Scientist: Which surface of the target does this minibinder cover? The target is a recombinase domain-containing protein from Hyphomicrobiales.

Target sequence: MAWASIDGMSAGNKASRDLDRALLAVFLEAAGALIDQLVGAGITDPADIARRLNRRGFPCFGRPRWNAVAVSTVLRRRERLREAA

Starting binder: SRRRWRRAFRELRRIVRDLAADHPLIREIFLNALDRVERDHPEVAEGMTPRLARRFVAAVREQVEALLRAA

Predicted structure:
């Protein structure tokens, strides 16, 4: 019978979770770089940044559109990833 | 495996250069992102099967394609 089918181990999800974190990290770096370019051009208000990202049609990972919270979250999470490296 | 991880990134860099050949901004953004993620997420290599590698490549490719369509 399935000795490895216990709920805590059978998910085998560490590899999938690691992959999802890497996929998210790719998105955070790409989105963060675009946000950095907007900031460098003088557009610093997160709500303004979100409107410009939406106008360009730049997709927001797992969300229907950008808002000020999503912009701030991207920058904060990208910085945490870089600190962990 | 680490070899499979490195091979996935070589393939993704090729894909980014091909798909974004005419869009230098998107190309540079994703090439830099790939360099950082490959360096900073070595734990993914440990559990990377051929199936997961194909899924990773396909998912990043889709991100690039979606951005190019929106541009």

Colleague: It covers a largely nonpolar helical face, from about Ala15 to Gln37, with charged Asp18 and Glu29 along its edge, and reaches the loop around Phe58. Every structure and binding effect here is computed, not measured.

Scientist: What does V60Y do? The binder's Val60, in helix 4, rests against target Val26.

Colleague: That candidate is predicted to bind far more weakly. Tyrosine reaches target Leu23 as well, but binder His41, Glu43 and Ala59 lose contacts, suggesting that the ring disturbs the fit.

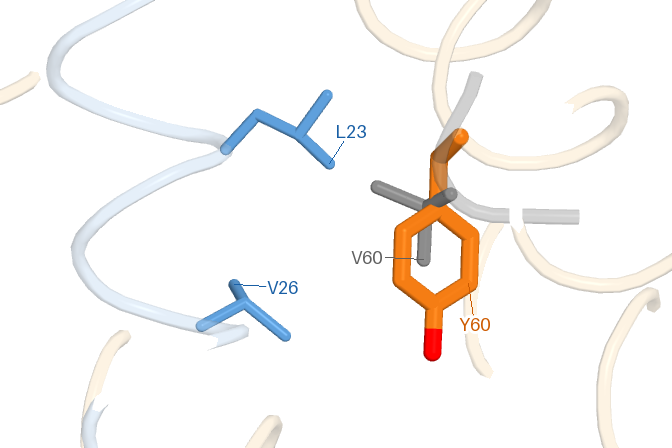
V60Y beside target Leu23 and Val26, with the old side chain gray, the new one orange and target residues blue. Throughout, dashed lines are the polar contacts of just the one model drawn; the text follows the consensus of the predictions, so the two can differ.

Scientist: And F30V/A33Q/L52I? Binder Phe30 touches target Val26 and Ala30, binder Ala33 meets Glu29, and binder Leu52 meets Ala15.

Colleague: It ranks far lower, with no reliable binding arrangement. Shrinking Phe30 may remove important packing, but the three effects cannot be separated.

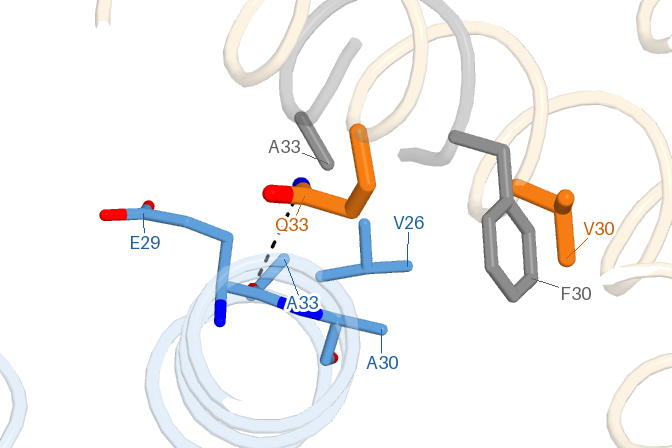
F30V and A33Q near target Val26, Glu29 and Ala30.

Scientist: What about V44A, in helix 3, where valine touches target Asp18 and Leu19?

Colleague: The modelled interaction gets stronger, so this becomes the parent sequence for further mutations. Alanine keeps only the Asp18 contact, while binder His41 gains target Arg21. A smaller side chain may let this edge settle more comfortably.

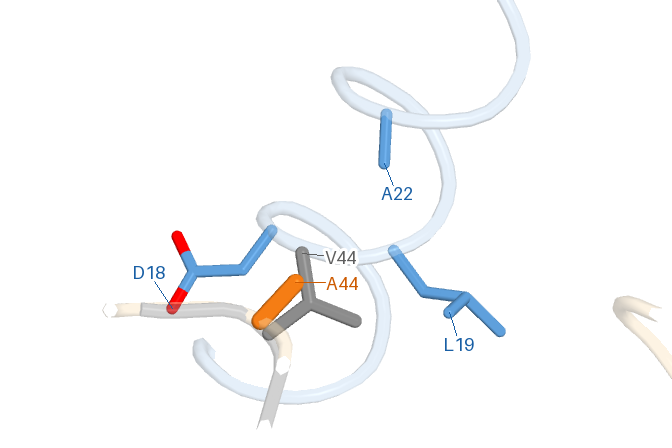
V44A beside target Asp18, Leu19 and Ala22.

Scientist: How does F30D/A33R/R36M fare? In binder helix 2, Phe30 covers target Val26 and Ala30, Ala33 grazes that patch, and Arg36 forms a salt bridge with target Glu29.

Colleague: Predicted binding is much weaker, and the binder cannot be placed with confidence. Putting a charge on a nonpolar patch and removing the salt bridge could both contribute.

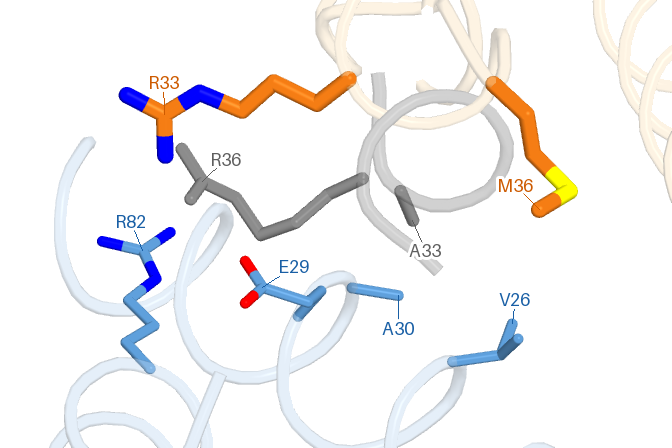
A33R and R36M, overlaid on the parent's pose, near target Val26, Glu29, Ala30 and Arg82.

Scientist: Binder Gln63 lies against target Phe27 and Phe61. What happens with Q63I?

Colleague: The ranking is essentially unchanged, and the parent sequence stays. Isoleucine touches target Trp3, Leu23 and Phe27. The binder gains contacts in helix 4 and loses some in helix 2, perhaps an even trade.

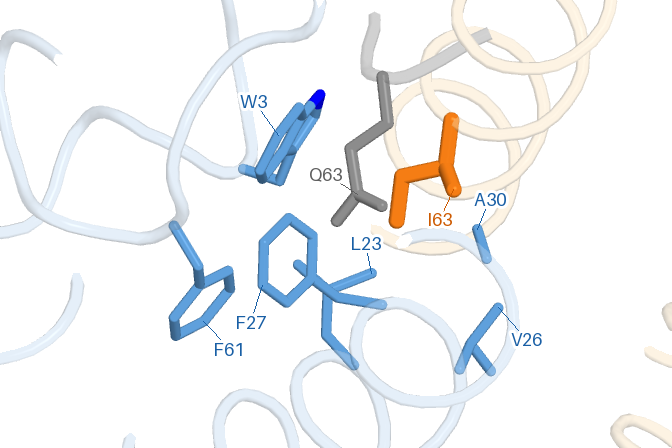
Q63I among target Trp3, Leu23, Phe27 and Phe61.

Scientist: And V60W, replacing the valine that meets target Val26?

Colleague: It ranks lower. Tryptophan spans target Leu23, Val26 and Phe27, but binder Leu25 and His41 lose contacts. Both aromatic replacements suggest there is little room here.

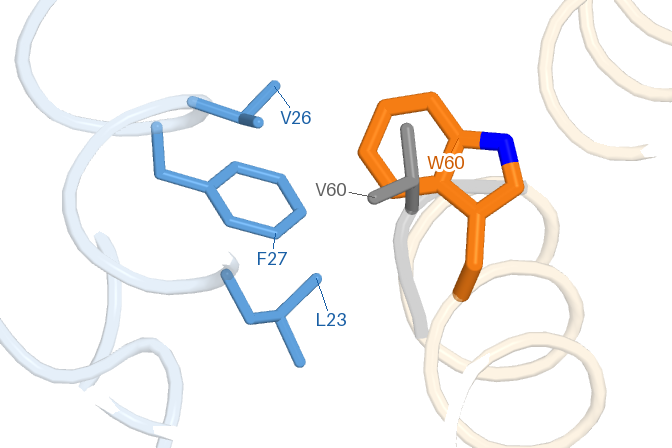
V60W beside target Leu23, Val26 and Phe27.

Scientist: What of R55H/Q63M/L67A? In the parent sequence, Arg55 pairs with target Asp20, Gln63 touches target Phe27 and Phe61, and Leu67 meets target Leu34.

Colleague: This candidate is predicted to bind more tightly, and all three mutations carry forward. His55 grazes target Leu19, Met63 lies against target Leu23 and Phe27, and Ala67 meets target Phe58. Flexible, nonpolar methionine may suit that patch enough to offset the lost salt bridge, though no single mutation can take the credit.

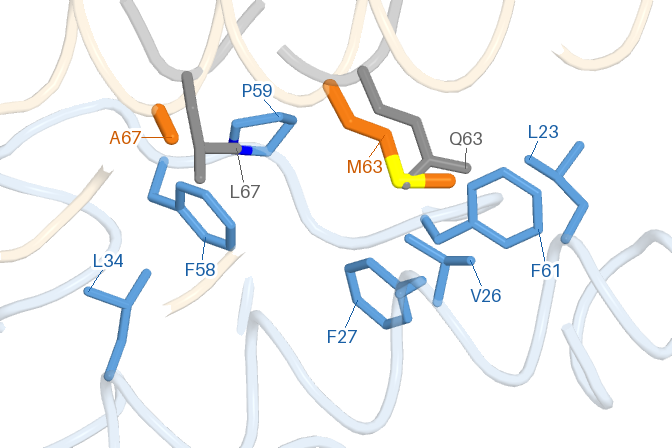
Q63M and L67A near target Leu23, Phe27, Leu34 and Phe58.

Scientist: Binder Leu52 now touches target Ala15 and Leu19. What does L52F do?

Colleague: The modelled interaction gets far weaker. No dependable complex emerges, so crowding by the rigid ring is only a guess.

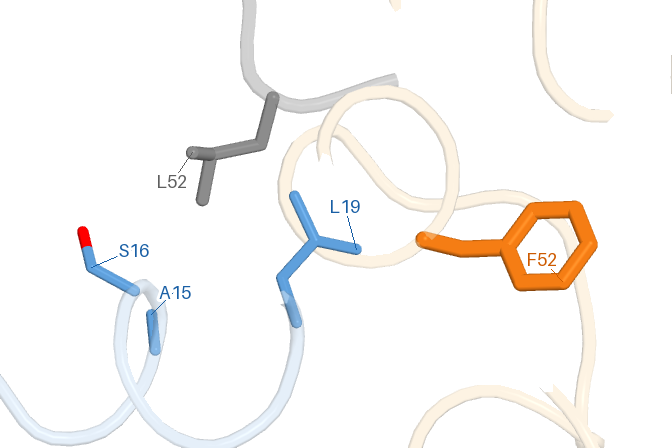
L52F, overlaid on the parent's pose, near target Ala15, Ser16 and Leu19.

Scientist: How about V37Y? That valine sits against target Ala22, Ala25 and Val26.

Colleague: It ranks much lower. Tyrosine trades target Val26 for Arg21, and binder His41 and Glu43 lose contacts. The small target alanines probably allow a close approach that a large ring obstructs.

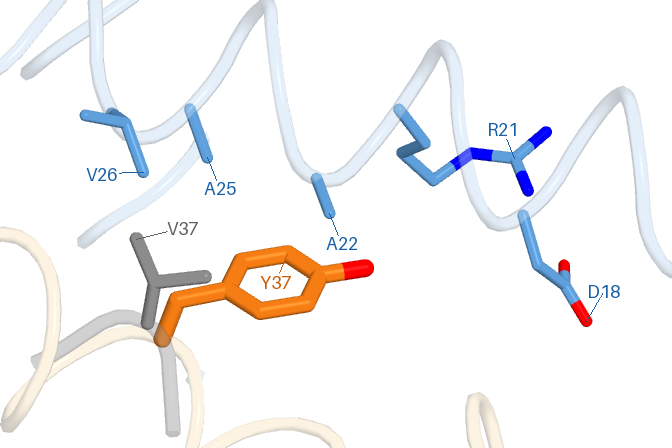
V37Y beside target Arg21, Ala22, Ala25 and Val26.

Scientist: And R36A? The arginine pairs with target Glu29, but also sits near the positive charge of target Arg82.

Colleague: Binding is predicted to be far weaker. Alanine hardly reaches Glu29, which suggests that the salt bridge and packing outweigh any repulsion from Arg82.

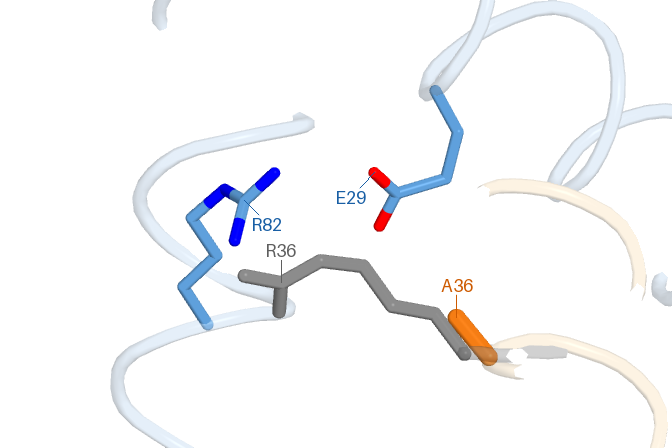
R36A with target Glu29 and Arg82.

Scientist: What happens with A67F, where alanine touches target Phe58?

Colleague: It ranks higher and becomes the parent sequence. The ring contacts target Phe27, Ala30, Ala31, Leu34, Phe58 and Pro59, apparently filling a hydrophobic pocket between helix and loop. That seems to outweigh the contacts lost by binder Val60 and Ala70.

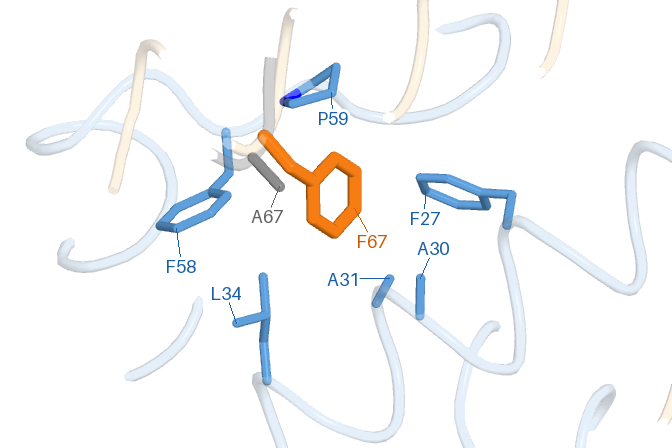
A67F among target Phe27, Ala30, Ala31, Leu34, Phe58 and Pro59.

Scientist: What about R36D, again at the arginine paired with target Glu29?

Colleague: The modelled interaction gets weaker. Aspartate still touches Glu29, but puts two negative charges together. As with alanine, losing the salt bridge is a likely cost.

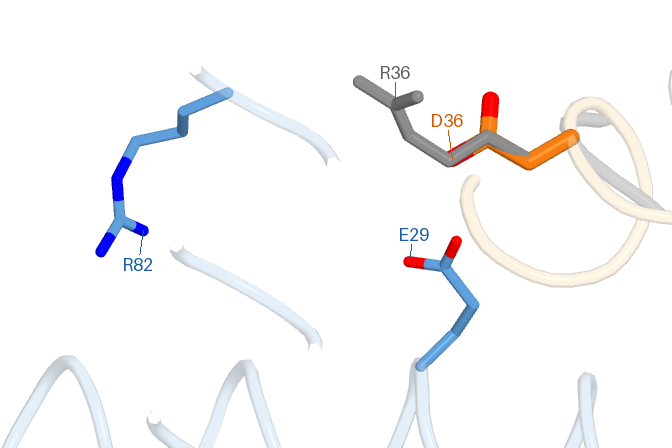
R36D with target Glu29 and Arg82.

Scientist: Binder Glu43 lies against target Asp18, a like charge. How does E43H fare?

Colleague: It ranks about level and is not kept. Histidine only brushes Asp18, so reduced repulsion may be offset by reduced contact.

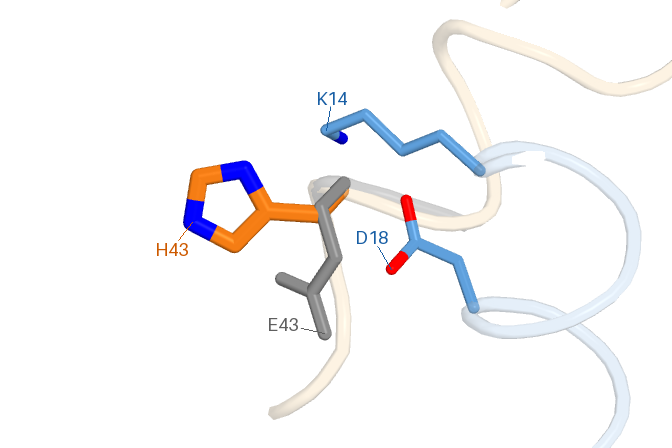
E43H near target Lys14 and Asp18.

Scientist: And R51K? Binder Arg51 has no consistent contact with the target.

Colleague: Predicted binding hardly changes, and the parent sequence stays. Lysine keeps the charge and likewise finds no lasting partner, probably because it lies outside the interface.

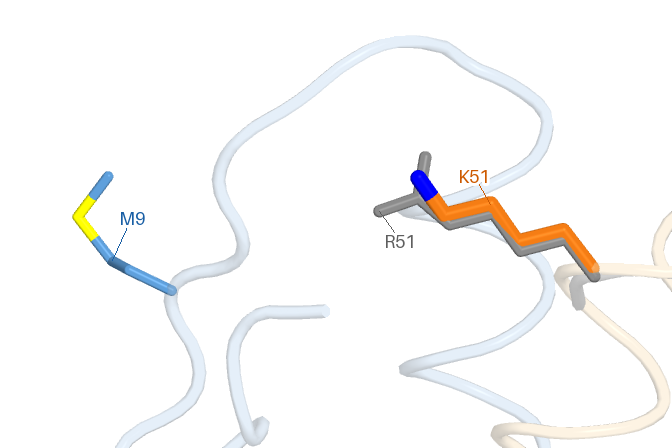
R51K with target Met9.

Scientist: What does I29W/L52I/M63L do? Binder Ile29 touches target Ala30, Ala33 and Leu34, Leu52 meets target Ala15 and Leu19, and Met63 meets target Val26 and Phe27.

Colleague: This candidate is predicted to bind much more weakly. On the target, the tryptophan exchanges Ala30 for Gln37, the isoleucine Ala15 for Met9, and the leucine Val26 for Trp3. Binder Phe67 also loses target Phe27. The central packing may be displaced, but which mutation is responsible is unclear.

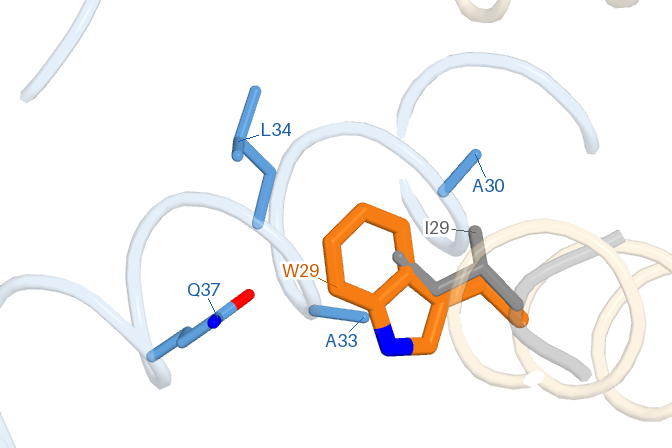
I29W beside target Ala30, Ala33, Leu34 and Gln37.

Scientist: How about R51Y, at the arginine without a steady partner?

Colleague: The ranking stays much the same, so arginine remains. Tyrosine grazes target Met1, which binder Leu52 now touches too, but these peripheral contacts seem to add little.

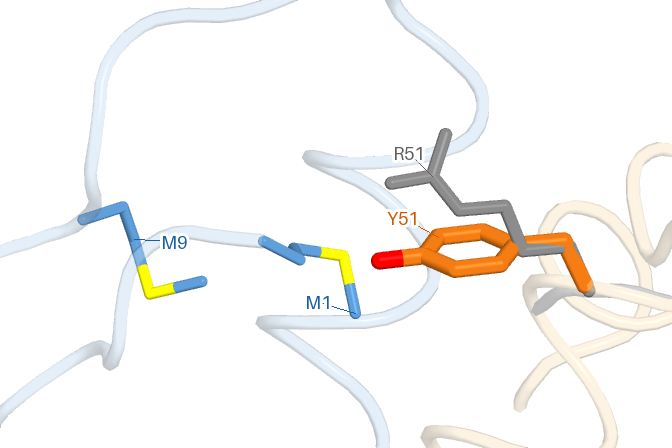
R51Y near target Met1 and Met9.

Scientist: And F56W? Binder Phe56 covers target Leu19, Ala22 and Leu23.

Colleague: The modelled interaction is about as strong as before, and the mutation is not kept. Tryptophan retains those contacts and adds target Val26, so the site appears to accept either ring.

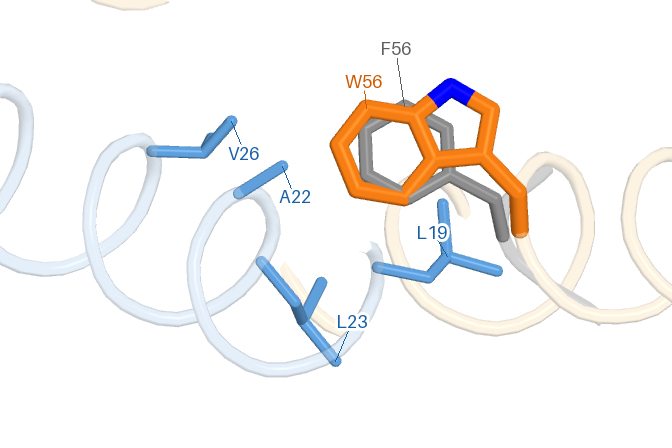
F56W beside target Leu19, Ala22, Leu23 and Val26.

Scientist: Which candidate ranks highest overall?

Colleague: The design carrying V44A/R55H/Q63M/L67F, with position 67 reached by way of alanine. It is predicted to bind far more tightly than the start, with a confidently modelled interface.

Its sequence: SRRRWRRAFRELRRIVRDLAADHPLIREIFLNALDRVERDHPEAAEGMTPRLARHFVAAVREMVEAFLRAA

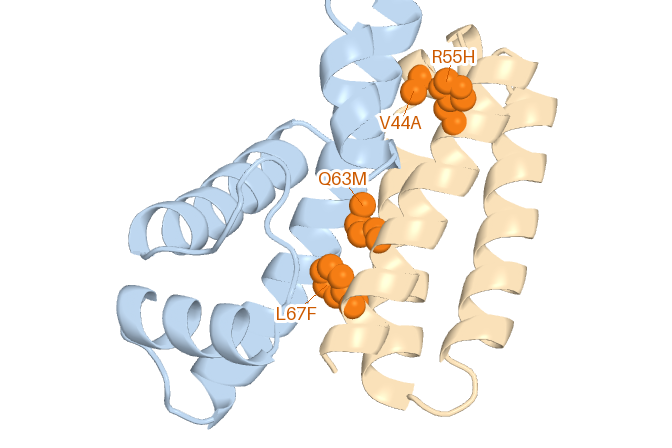
The final complex, with the target pale blue, the binder pale orange and side chains that differ from the start as orange spheres.

Scientist: So what does this target want from a binder?

Colleague: The predictions favor a hydrophobic face with side chains sized to each site. Binder Phe67 fills the pocket by target Phe27, Leu34 and Phe58, and an aromatic ring at binder position 56 covers target Leu19 and Leu23. Binder Ile29, Phe30 and Met63 add nonlinear stretches of nonpolar contact around target Val26 and Ala30, although their individual contributions are not isolated. At the edge, the predictions favor binder Arg36 paired with target Glu29, and a small alanine at position 44.

They disfavor aromatic replacements for binder Val37, Leu52 and Val60, and removal or reversal of the charge at position 36. The mutations at binder positions 43 and 51 matter little. Added bulk appears to help where the target offers a pocket, and to hurt where the helices already fit closely.